Side-chain edits in a minibinder against an HK97 gp10 family phage protein

This site asks one small protein to match several kinds of chemistry: a helical stretch rich in lysine and arginine, a sheet where aromatic rings lie beside charged groups, and loops with exposed backbone. The target is an HK97 gp10 family phage protein from Nitrososphaerota, possibly a single domain of it, and the binder has 83 residues. All structures and binding effects described here are computed, not measured.

Target sequence: MKGLDDELGPLLNKLEKKIKRRRLEKNKRKEMELVPEKGFSEICEKIILPVMVEYKKFLETKEESVLLNCAIEKSQQLVKGITFELKDSNPISNYRARRITFFPRDGRVHIFEEGTLGDAHPIEASYAKNEITEELVRKRLTGLIKEYVDKLLNSLK

Starting binder sequence: GITDEQFSELAQYAYNFLKSKEEEREEAFQKLVDFVKENGIKLSEKQFKTLDTWLYVHPQMENLSEENFIRAIDFLEDLVEDD

A model of the two together, with the target as the first chain:
Amino acid sequence: MKGLDDELGPLLNKLEKKIKRRRLEKNKRKEMELVPEKGFSEICEKIILPVMVEYKKFLETKEESVLLNCAIEKSQQLVKGITFELKDSNPISNYRARRITFFPRDGRVHIFEEGTLGDAHPIEASYAKNEITEELVRKRLTGLIKEYVDKLLNSLK
Amino acid sequence: GITDEQFSELAQYAYNFLKSKEEEREEAFQKLVDFVKENGIKLSEKQFKTLDTWLYVHPQMENLSEENFIRAIDFLEDLVEDD
């Protein structure tokens, strides 16, 4: 059986190493997901969420609210993020949902903003925890709404 | 690499698998696999990282099995192009 081992052995060893490495990386990812990020809950409750609620209430007072349906989503377990989403409540139109997520990772607060479901080119940013201010959140939400309304206006031409 | 449209479709198939009910889960995974095979999907490293992040923040992880998330990511990682 020397011929089989010489011919197939190196390939099978390579496969085994790749499988073992993926299991190790998978376990590392799982362990990281299980450890709560310190301080994000406070930033979320004291800074991010209040601004999101303010913006949501503002949009709900507008006559255009049927076109500016918004939602705030919170994750409470392994993904401790908060999302503000704008979408058309009754679309037969070409309007698209637009959403921004703040989430903690590696001791920082990350932003993931997308203009469509499964956006290949999301806007990403990373900040130190003390850089997450009310002003920053307001700027990002105002920008999100402007981009959404701009796309809505273009689709109504 | 893939087009932006293929990226969005791939993301949707992966998302549907992750949110699927237990009795529909293997069918949803097979649909993801079939889409990849039918279209010869290969990912750049950047495309994979973007999709990984997208699936990380979507769907809400409170309702998803960690094993199925890892399964989807493992499958997608296999699609990353070597030089």
């Amino acid at each position: 059986m020397k011929g089989l081992d010489d011919e197939l052995g190196p390939l099978l060893n390579k496969l085994e190493k790749k499988i073992k490495r993926r299991r190790l990386e998978k376990n590392k990812r799982k362990e990281m997901e299980l450890v709560p990020e310190k301080g994000f809950s406070e930033i979320c409750e004291k800074i991010i969420l209040p601004v999101m609620v303010e913006y949501k209430k503002f949009l709900e007072t507008k006559e255009e609210s049927v076109l500016l349906n918004c939602a705030i989503e919170k994750s409470q377990q392994l993904v401790k993020g908060i999302t503000f989403e704008l979408k058309d409540s009754n679309p037969i139109s070409n309007y698209r949902a637009r959403r921004i997520t703040f989430f903690p990772r590696d001791g920082r607060v990350h932003i993931f903003e997308e203009g469509t479901l499964g956006d290949a080119h999301p806007i990403e940013a990373s900040y130190a925890k003390n850089e997450i201010t009310e002003e920053l959140v307001r700027k990002r939400l105002t920008g999100l709404i402007k981009e959404y309304v701009d796309k809505l206006l273009n689709s109504l031409k | 690499g893939i087009t932006d449209e293929q990226f969005s479709e791939l993301a949707q198939y992966a998302y549907n698998f992750l949110k699927s009910k237990e009795e529909e889960r293997e069918e949803a995974f097979q649909k993801l696999v079939d889409f990849v095979k039918e279209n010869g999907i290969k990912l750049s490293e950047k495309q994979f990282k973007t999709l990984d992040t997208w699936l990380y923040v979507h769907p809400q992880m409170e309702n998803l099995s960690e094993e199925n998330f890892i399964r989807a990511i493992d499958f997608l990682e296999d699609l990353v192009e070597d030089d």

Initially, binder helix 1 lies along the target loop from Gly118 to His121, helix 3 covers the sheet around target Phe103 and Phe112, and helix 4 faces the basic stretch. Each step edits the reference, the best design so far, and is compared with it.

Step 1 is A11P+M61W+E62D. Ala11 in helix 1 grazes target Gly118; in helix 3, Met61 has no stable partner and Glu62 brushes target Gln77. With these edits, the binder is predicted to hold the target less firmly. No reliable pose emerges. Proline may disrupt helix 1, or tryptophan may be too bulky, but the edits cannot be separated.

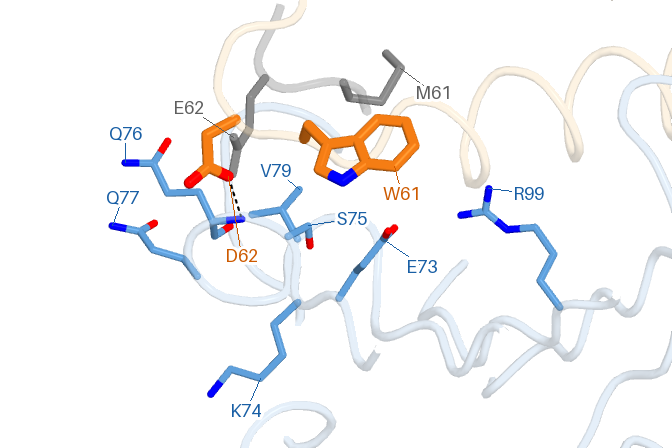
E62D and M61W near target Glu73, Gln77 and Arg99, with old side chains gray, new ones orange and target residues blue. These views use one predicted model apiece and draw its polar contacts as dashes; the text counts only contacts that most of the models share.

Step 2 is H58R. His58 in helix 3 hydrogen-bonds to target Arg99 and Glu114 and packs against the former. The predicted consequence for complex formation is negligible, and the edit is not kept. Arg58 forms a salt bridge with Glu114 but sits near the like charge of Arg99, so attraction and repulsion may cancel.

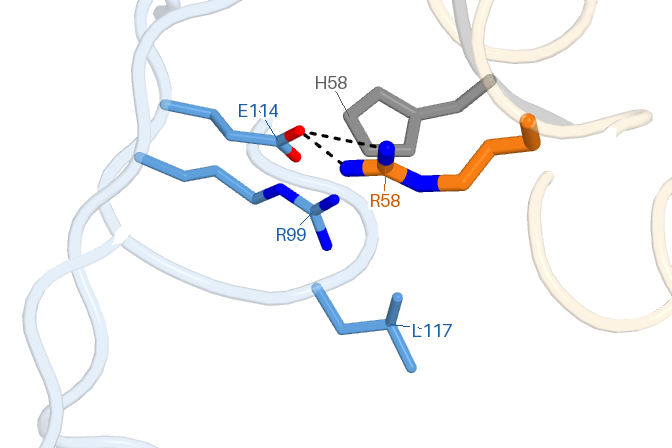
H58R with target Arg99, Glu114 and Leu117.

Step 3 is N63G, at a binder loop position with no persistent target contact. The variant's predicted affinity rises, and it becomes the reference. Gly63 makes no contact either, but binder Thr50 gains a hydrogen bond to target Glu124, while binder Asp4 loses its packing on target His121. Glycine tolerates unusual backbone angles and may let the neighbouring helices settle differently.

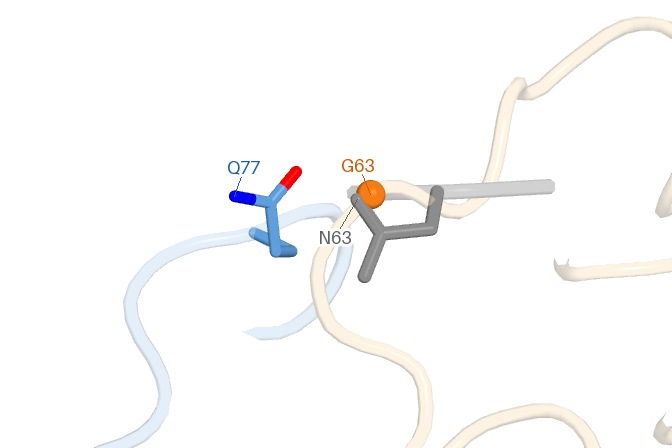
N63G with target Gln77.

Step 4 is F7Y+I70L+A72V. Phe7 in helix 1 rests on target Gly118, Asp119 and Ala120, while Ile70 and Ala72 in helix 4 have no regular partners. Predicted recognition of the target is poorer than in the reference. Tyr7 keeps the same contacts, Leu70 only skims target Arg29, and Val72 remains off the interface. These contacts neither explain the loss nor single out an edit.

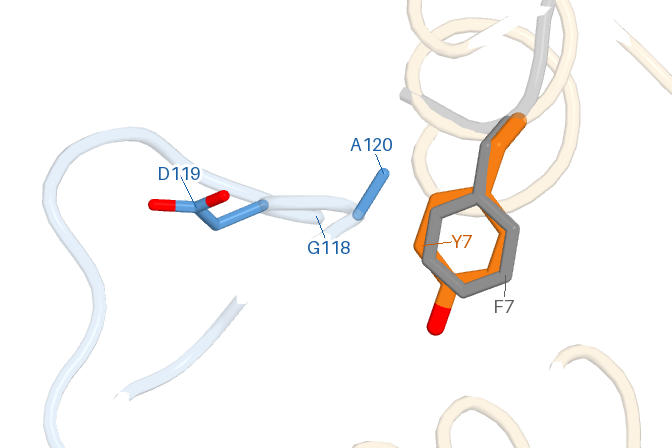
F7Y beside target Gly118, Asp119 and Ala120, with the old binder laid onto the new pose.

Step 5 is T53I. Thr53 in helix 3 lies against target Phe103 and Phe112. Following this edit, predicted binding is reduced. Ile53 touches the same rings, but binder Val57 loses Phe112, and binder Asp52 comes near the like charge of target Glu33. The larger side chain may shift the helix, and it removes a hydroxyl near target Glu124.

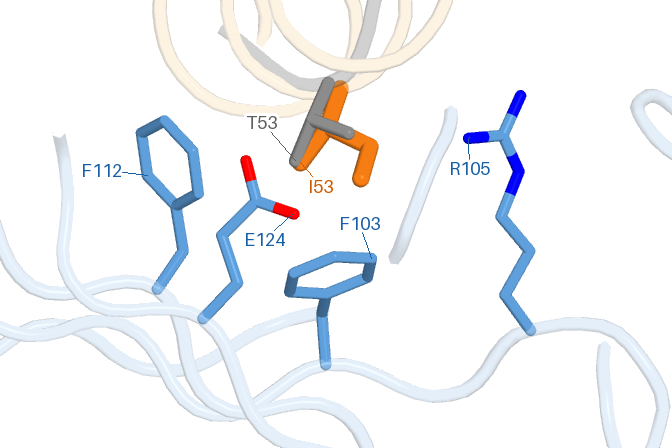
T53I with target Phe103, Arg105, Phe112 and Glu124.

Step 6 is T50S. Thr50 in helix 3 packs on target Pro122 and hydrogen-bonds to target Glu124. With serine here, the binder is expected to hold the target less firmly. The hydrogen bond survives, but the Pro122 contact disappears, as does that of binder Val57 with target Phe112. Threonine's methyl group probably helps seat the helix.

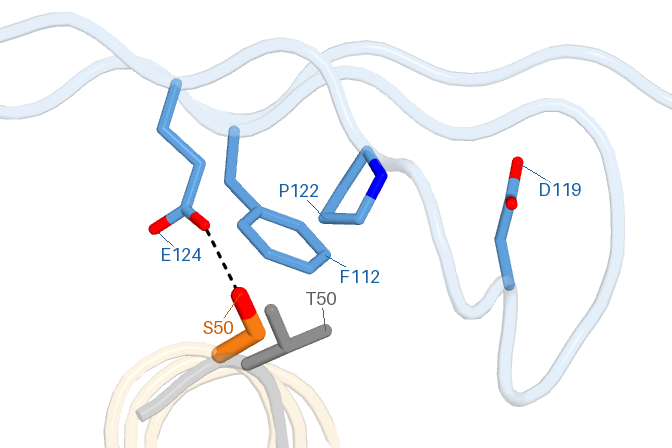
T50S with target Phe112, Pro122 and Glu124.

Step 7 is H58R+F69Y+E77Q. His58 now lies against target Glu114 and Leu117, while Phe69 and Glu77 in helix 4 lack lasting contacts. The predicted consequence for complex formation is a large loss, and the variant has no dependable pose. H58R alone was neutral before N63G, so suspicion leans toward the helix 4 edits or the combination. Removing an acid near the target's basic stretch could contribute.

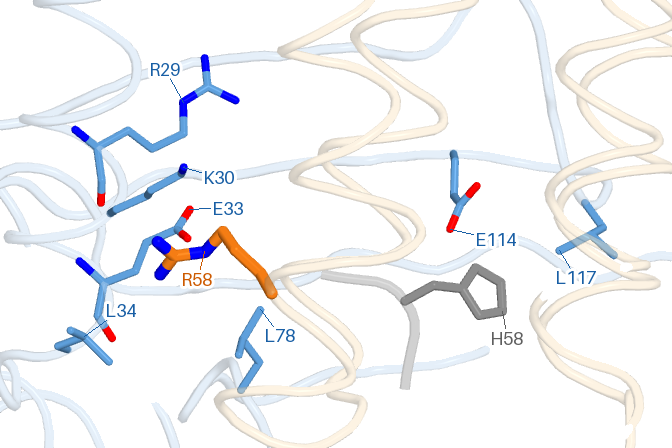
H58R with target Glu114 and Leu117 among the residues drawn, the variant laid onto the earlier design's pose.

Step 8 is D4R+W54R+E62Y. Asp4 in helix 1 touches target Ala120 and hydrogen-bonds to His121. Trp54 in helix 3 covers target Phe112, Leu117 and Gly118 and hydrogen-bonds to Glu114, while binder Glu62 rests on target Gln77. The variant's predicted affinity sinks far below the reference. Arg4 swaps its partners for a salt bridge with target Asp119, Arg54 keeps the packing and pairs with Glu114, and Tyr62 loses contact. The new salt bridges may not repay the cost of placing charge on a partly nonpolar patch, though no edit is isolated.

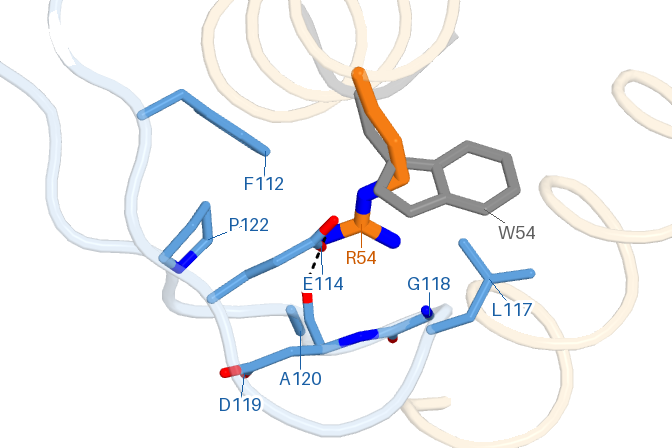
W54R with target Phe112, Glu114, Leu117, Gly118 and Asp119.

Step 9 is W54F+Q60I+E66K. Trp54 has the contacts just described, Gln60 in helix 3 has no stable partner, and Glu66 in helix 4 grazes target Glu33. Predicted recognition improves, and all three edits enter the reference. Phe54 retains the packing without the Glu114 hydrogen bond, Ile60 meets target Lys80, and Lys66 lies on target Lys30 and hydrogen-bonds to its backbone. Binder Thr53 also gains a hydrogen bond to target Glu124. Added packing and removal of an acid near Glu33 may both help, but the credit is shared.

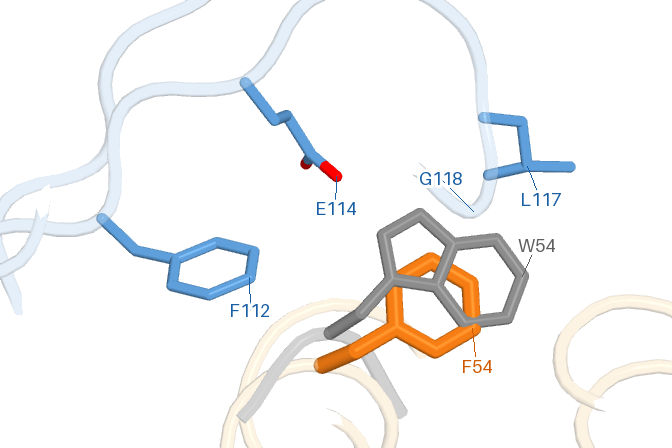
W54F with target Phe112, Glu114, Leu117 and Gly118.

Step 10 is S8V. Ser8 in helix 1 hydrogen-bonds to the backbone of target Leu117. Following this edit, predicted binding is essentially unaltered, and the reference stands. Val8 only brushes target Leu117 and Gly118, suggesting that the hydrogen bond is dispensable when the replacement is compact.

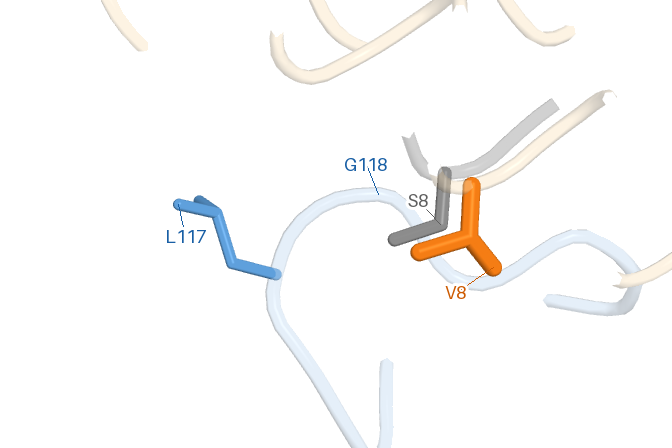
S8V with target Leu117 and Gly118.

Step 11 is A11M+L64K+D78Y. Binder Ala11 and the loop residue Leu64 lightly touch target Gly118 and Leu34, respectively, and Asp78 in helix 4 forms a salt bridge with target Arg22. With these edits, the binder is predicted to hold the target about as firmly, and none is kept. Met11 packs on target Gly118 and Asp119, which binder Phe7 gives up. Lys64 makes no contact, and Tyr78 lies against Arg22. The variant seems to exchange contacts without net gain.

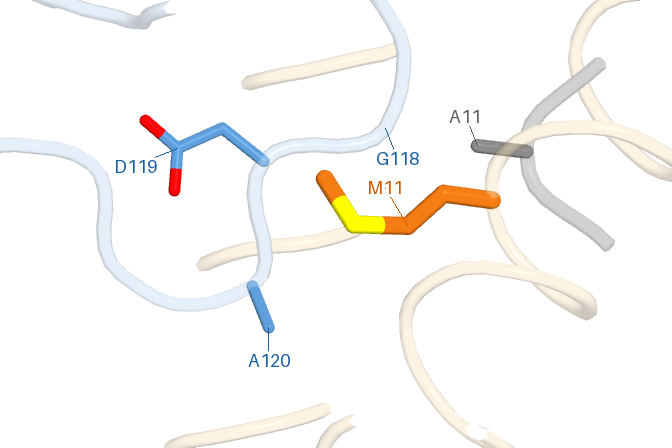
A11M with target Gly118, Asp119 and Ala120.

Step 12 is I60W. Ile60 in helix 3 rests on target Lys80. The computed consequence for complex formation is negligible, so isoleucine stays. Trp60 lies on target Val79 instead, and binder Met61 loses contact with target Glu73. The position apparently has room for bulk without rewarding it.

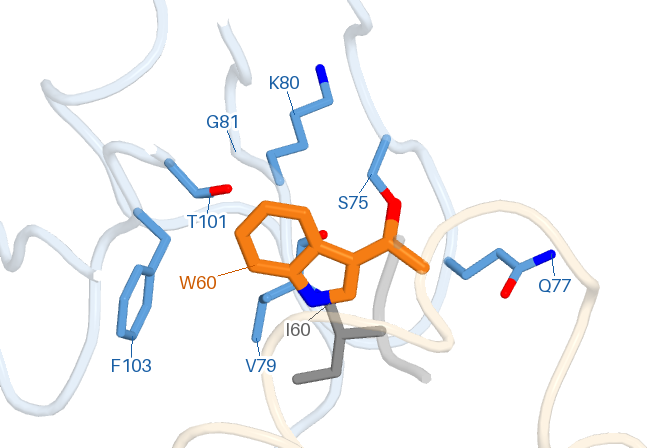
I60W with target Val79, Lys80 and Phe103.

Step 13 is K66W. Lys66 in helix 4 packs on target Lys30 and bonds to its backbone. The variant's predicted affinity stays level with the reference, which is retained. Trp66 leans on target Glu33, and binder Thr53 loses its bond to target Glu124. A positive charge at binder position 66 therefore seems unnecessary.

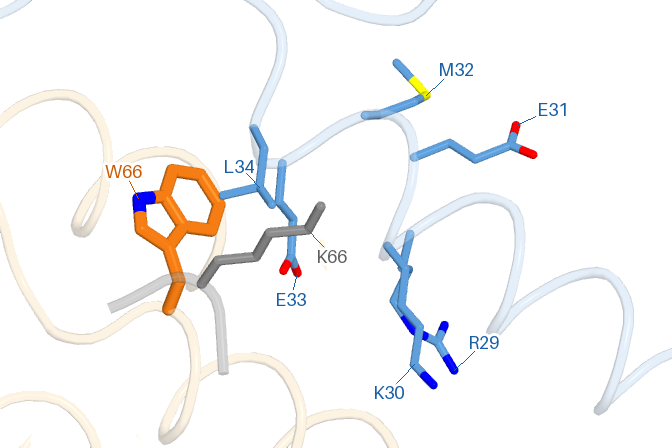
K66W with target Lys30, Met32 and Glu33.

Step 14 is E45N. Glu45 in helix 3 forms a salt bridge with target Arg21. Predicted recognition roughly equals that of the reference, and glutamate stays. Asn45 has no steady partner. The bridge probably contributes little, as is common for ion pairs exposed to water.

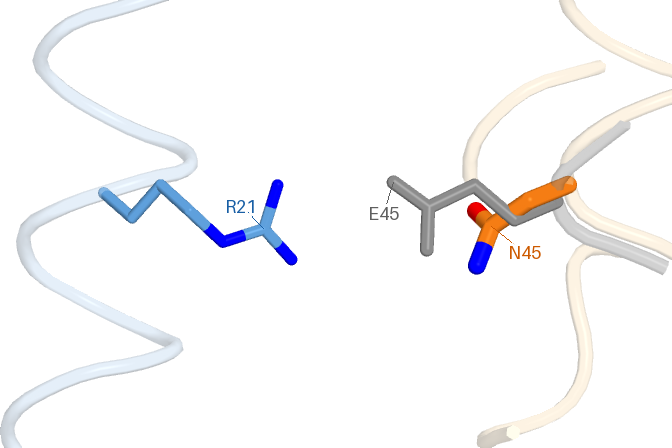
E45N with target Arg21.

Step 15 is S8L, again replacing the binder serine bonded to the backbone of target Leu117. Following this edit, predicted binding is reduced. Leu8 takes over target Gly118 and Asp119 from binder Phe7, and binder Lys66 loses its bond to target Lys30. Since valine was tolerated, leucine's longer reach is a likelier cause than the missing hydroxyl. Phe7 lost the same contacts at no net cost in step 11, so that loss is an incomplete explanation.

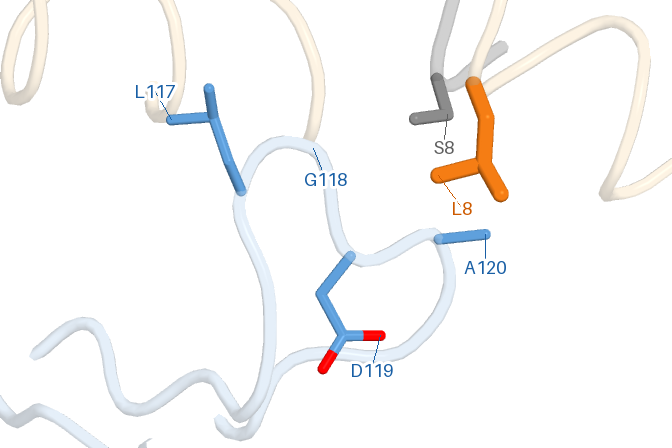
S8L with target Leu117, Gly118, Asp119 and Ala120.

Step 16 is P59M. Pro59 in helix 3 has no consistent target contact. With methionine here, the binder is predicted to hold the target more firmly, and the variant becomes the reference. Met59 packs on target Leu34, while binder Gln12 and Phe54 gain contacts with target Leu117 and Glu114, respectively. The flexible nonpolar side chain suits a leucine partner, and removing proline may also regularize the helix.

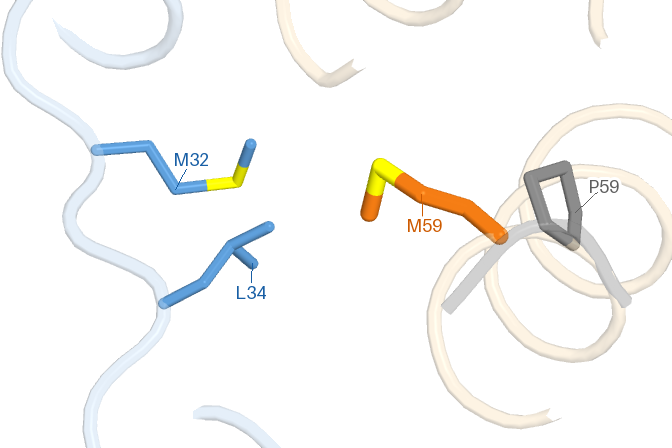
P59M with target Met32 and Leu34.

Step 17 is E45K. In this reference, binder Glu45 no longer has a steady partner. The predicted consequence for complex formation is negligible, and the edit is dropped. Lys45 makes no contact either. Tolerance of acidic, neutral and basic residues suggests a peripheral position.

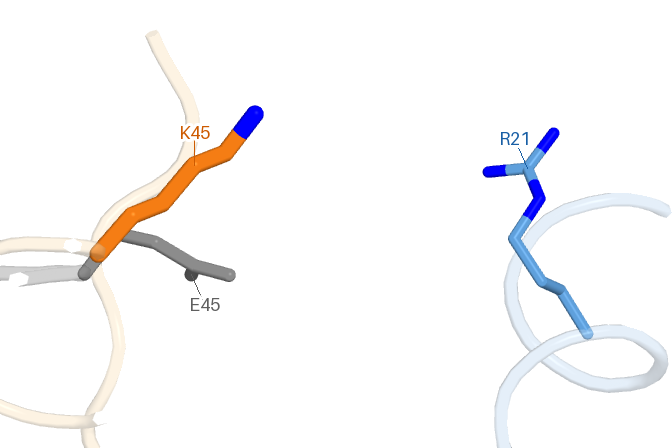
E45K with target Arg21.

Step 18 is I73M. Ile73 in helix 4 lies against target Arg29. The variant's expected affinity stays about level, leaving the reference unchanged. Met73 makes the same contact, so either nonpolar side chain appears adequate.

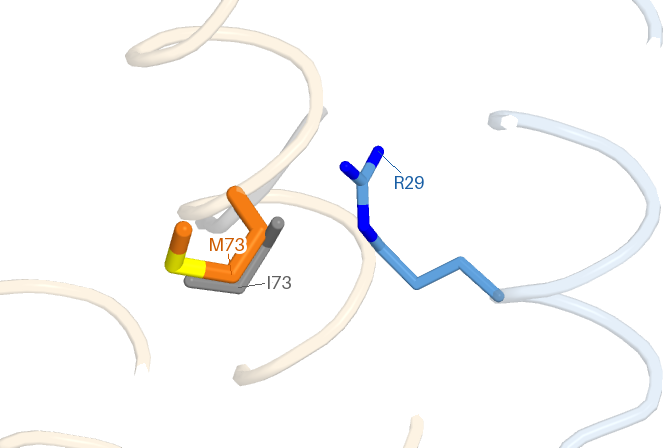
I73M with target Arg29.

The best design overall is that of step 16. It carries W54F+P59M+Q60I+N63G+E66K and is predicted to bind far better than the start, with a confidently modelled interface.

Final binder sequence: GITDEQFSELAQYAYNFLKSKEEEREEAFQKLVDFVKENGIKLSEKQFKTLDTFLYVHMIMEGLSKENFIRAIDFLEDLVEDD

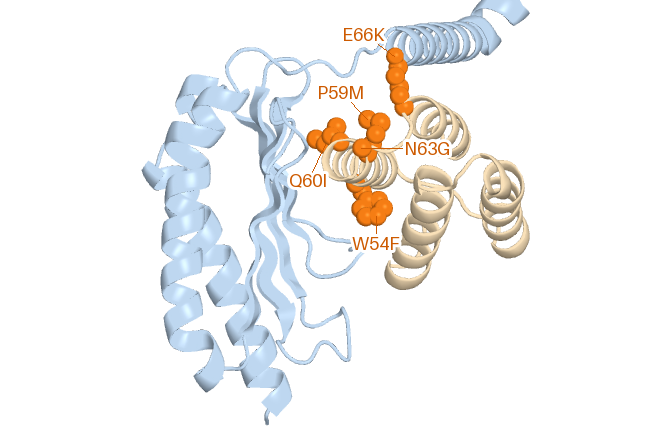
The final complex, with the target pale blue, the binder pale orange and side chains that differ from the start as orange spheres.

The predictions favor a largely nonpolar helix 3. Binder Phe54, Tyr56 and Val57 cover the region around target Phe103 and Phe112, Met59 reaches target Leu34, and position 60 accepts isoleucine or tryptophan. Binder Met61, never edited alone, ends up nestled among target residues including Glu73, Ile82 and Thr101. Threonine is preferred at binder positions 50 and 53, combining compact packing with hydrogen bonds to target Glu124, and glycine is preferred at loop position 63.

In helix 1, Asp4 and Phe7 meet the target loop, and position 8 favors a small residue. In helix 4, position 73 takes isoleucine or methionine, while Asp74, Glu77 and Asp78 pair with target Arg29 and Arg22, although no single edit tests these acids. The predictions disfavor serine at binder position 50, isoleucine at 53 and leucine at 8. Proline at 11 and arginine at 4 or 54 also warrant caution, though each appeared only alongside other edits.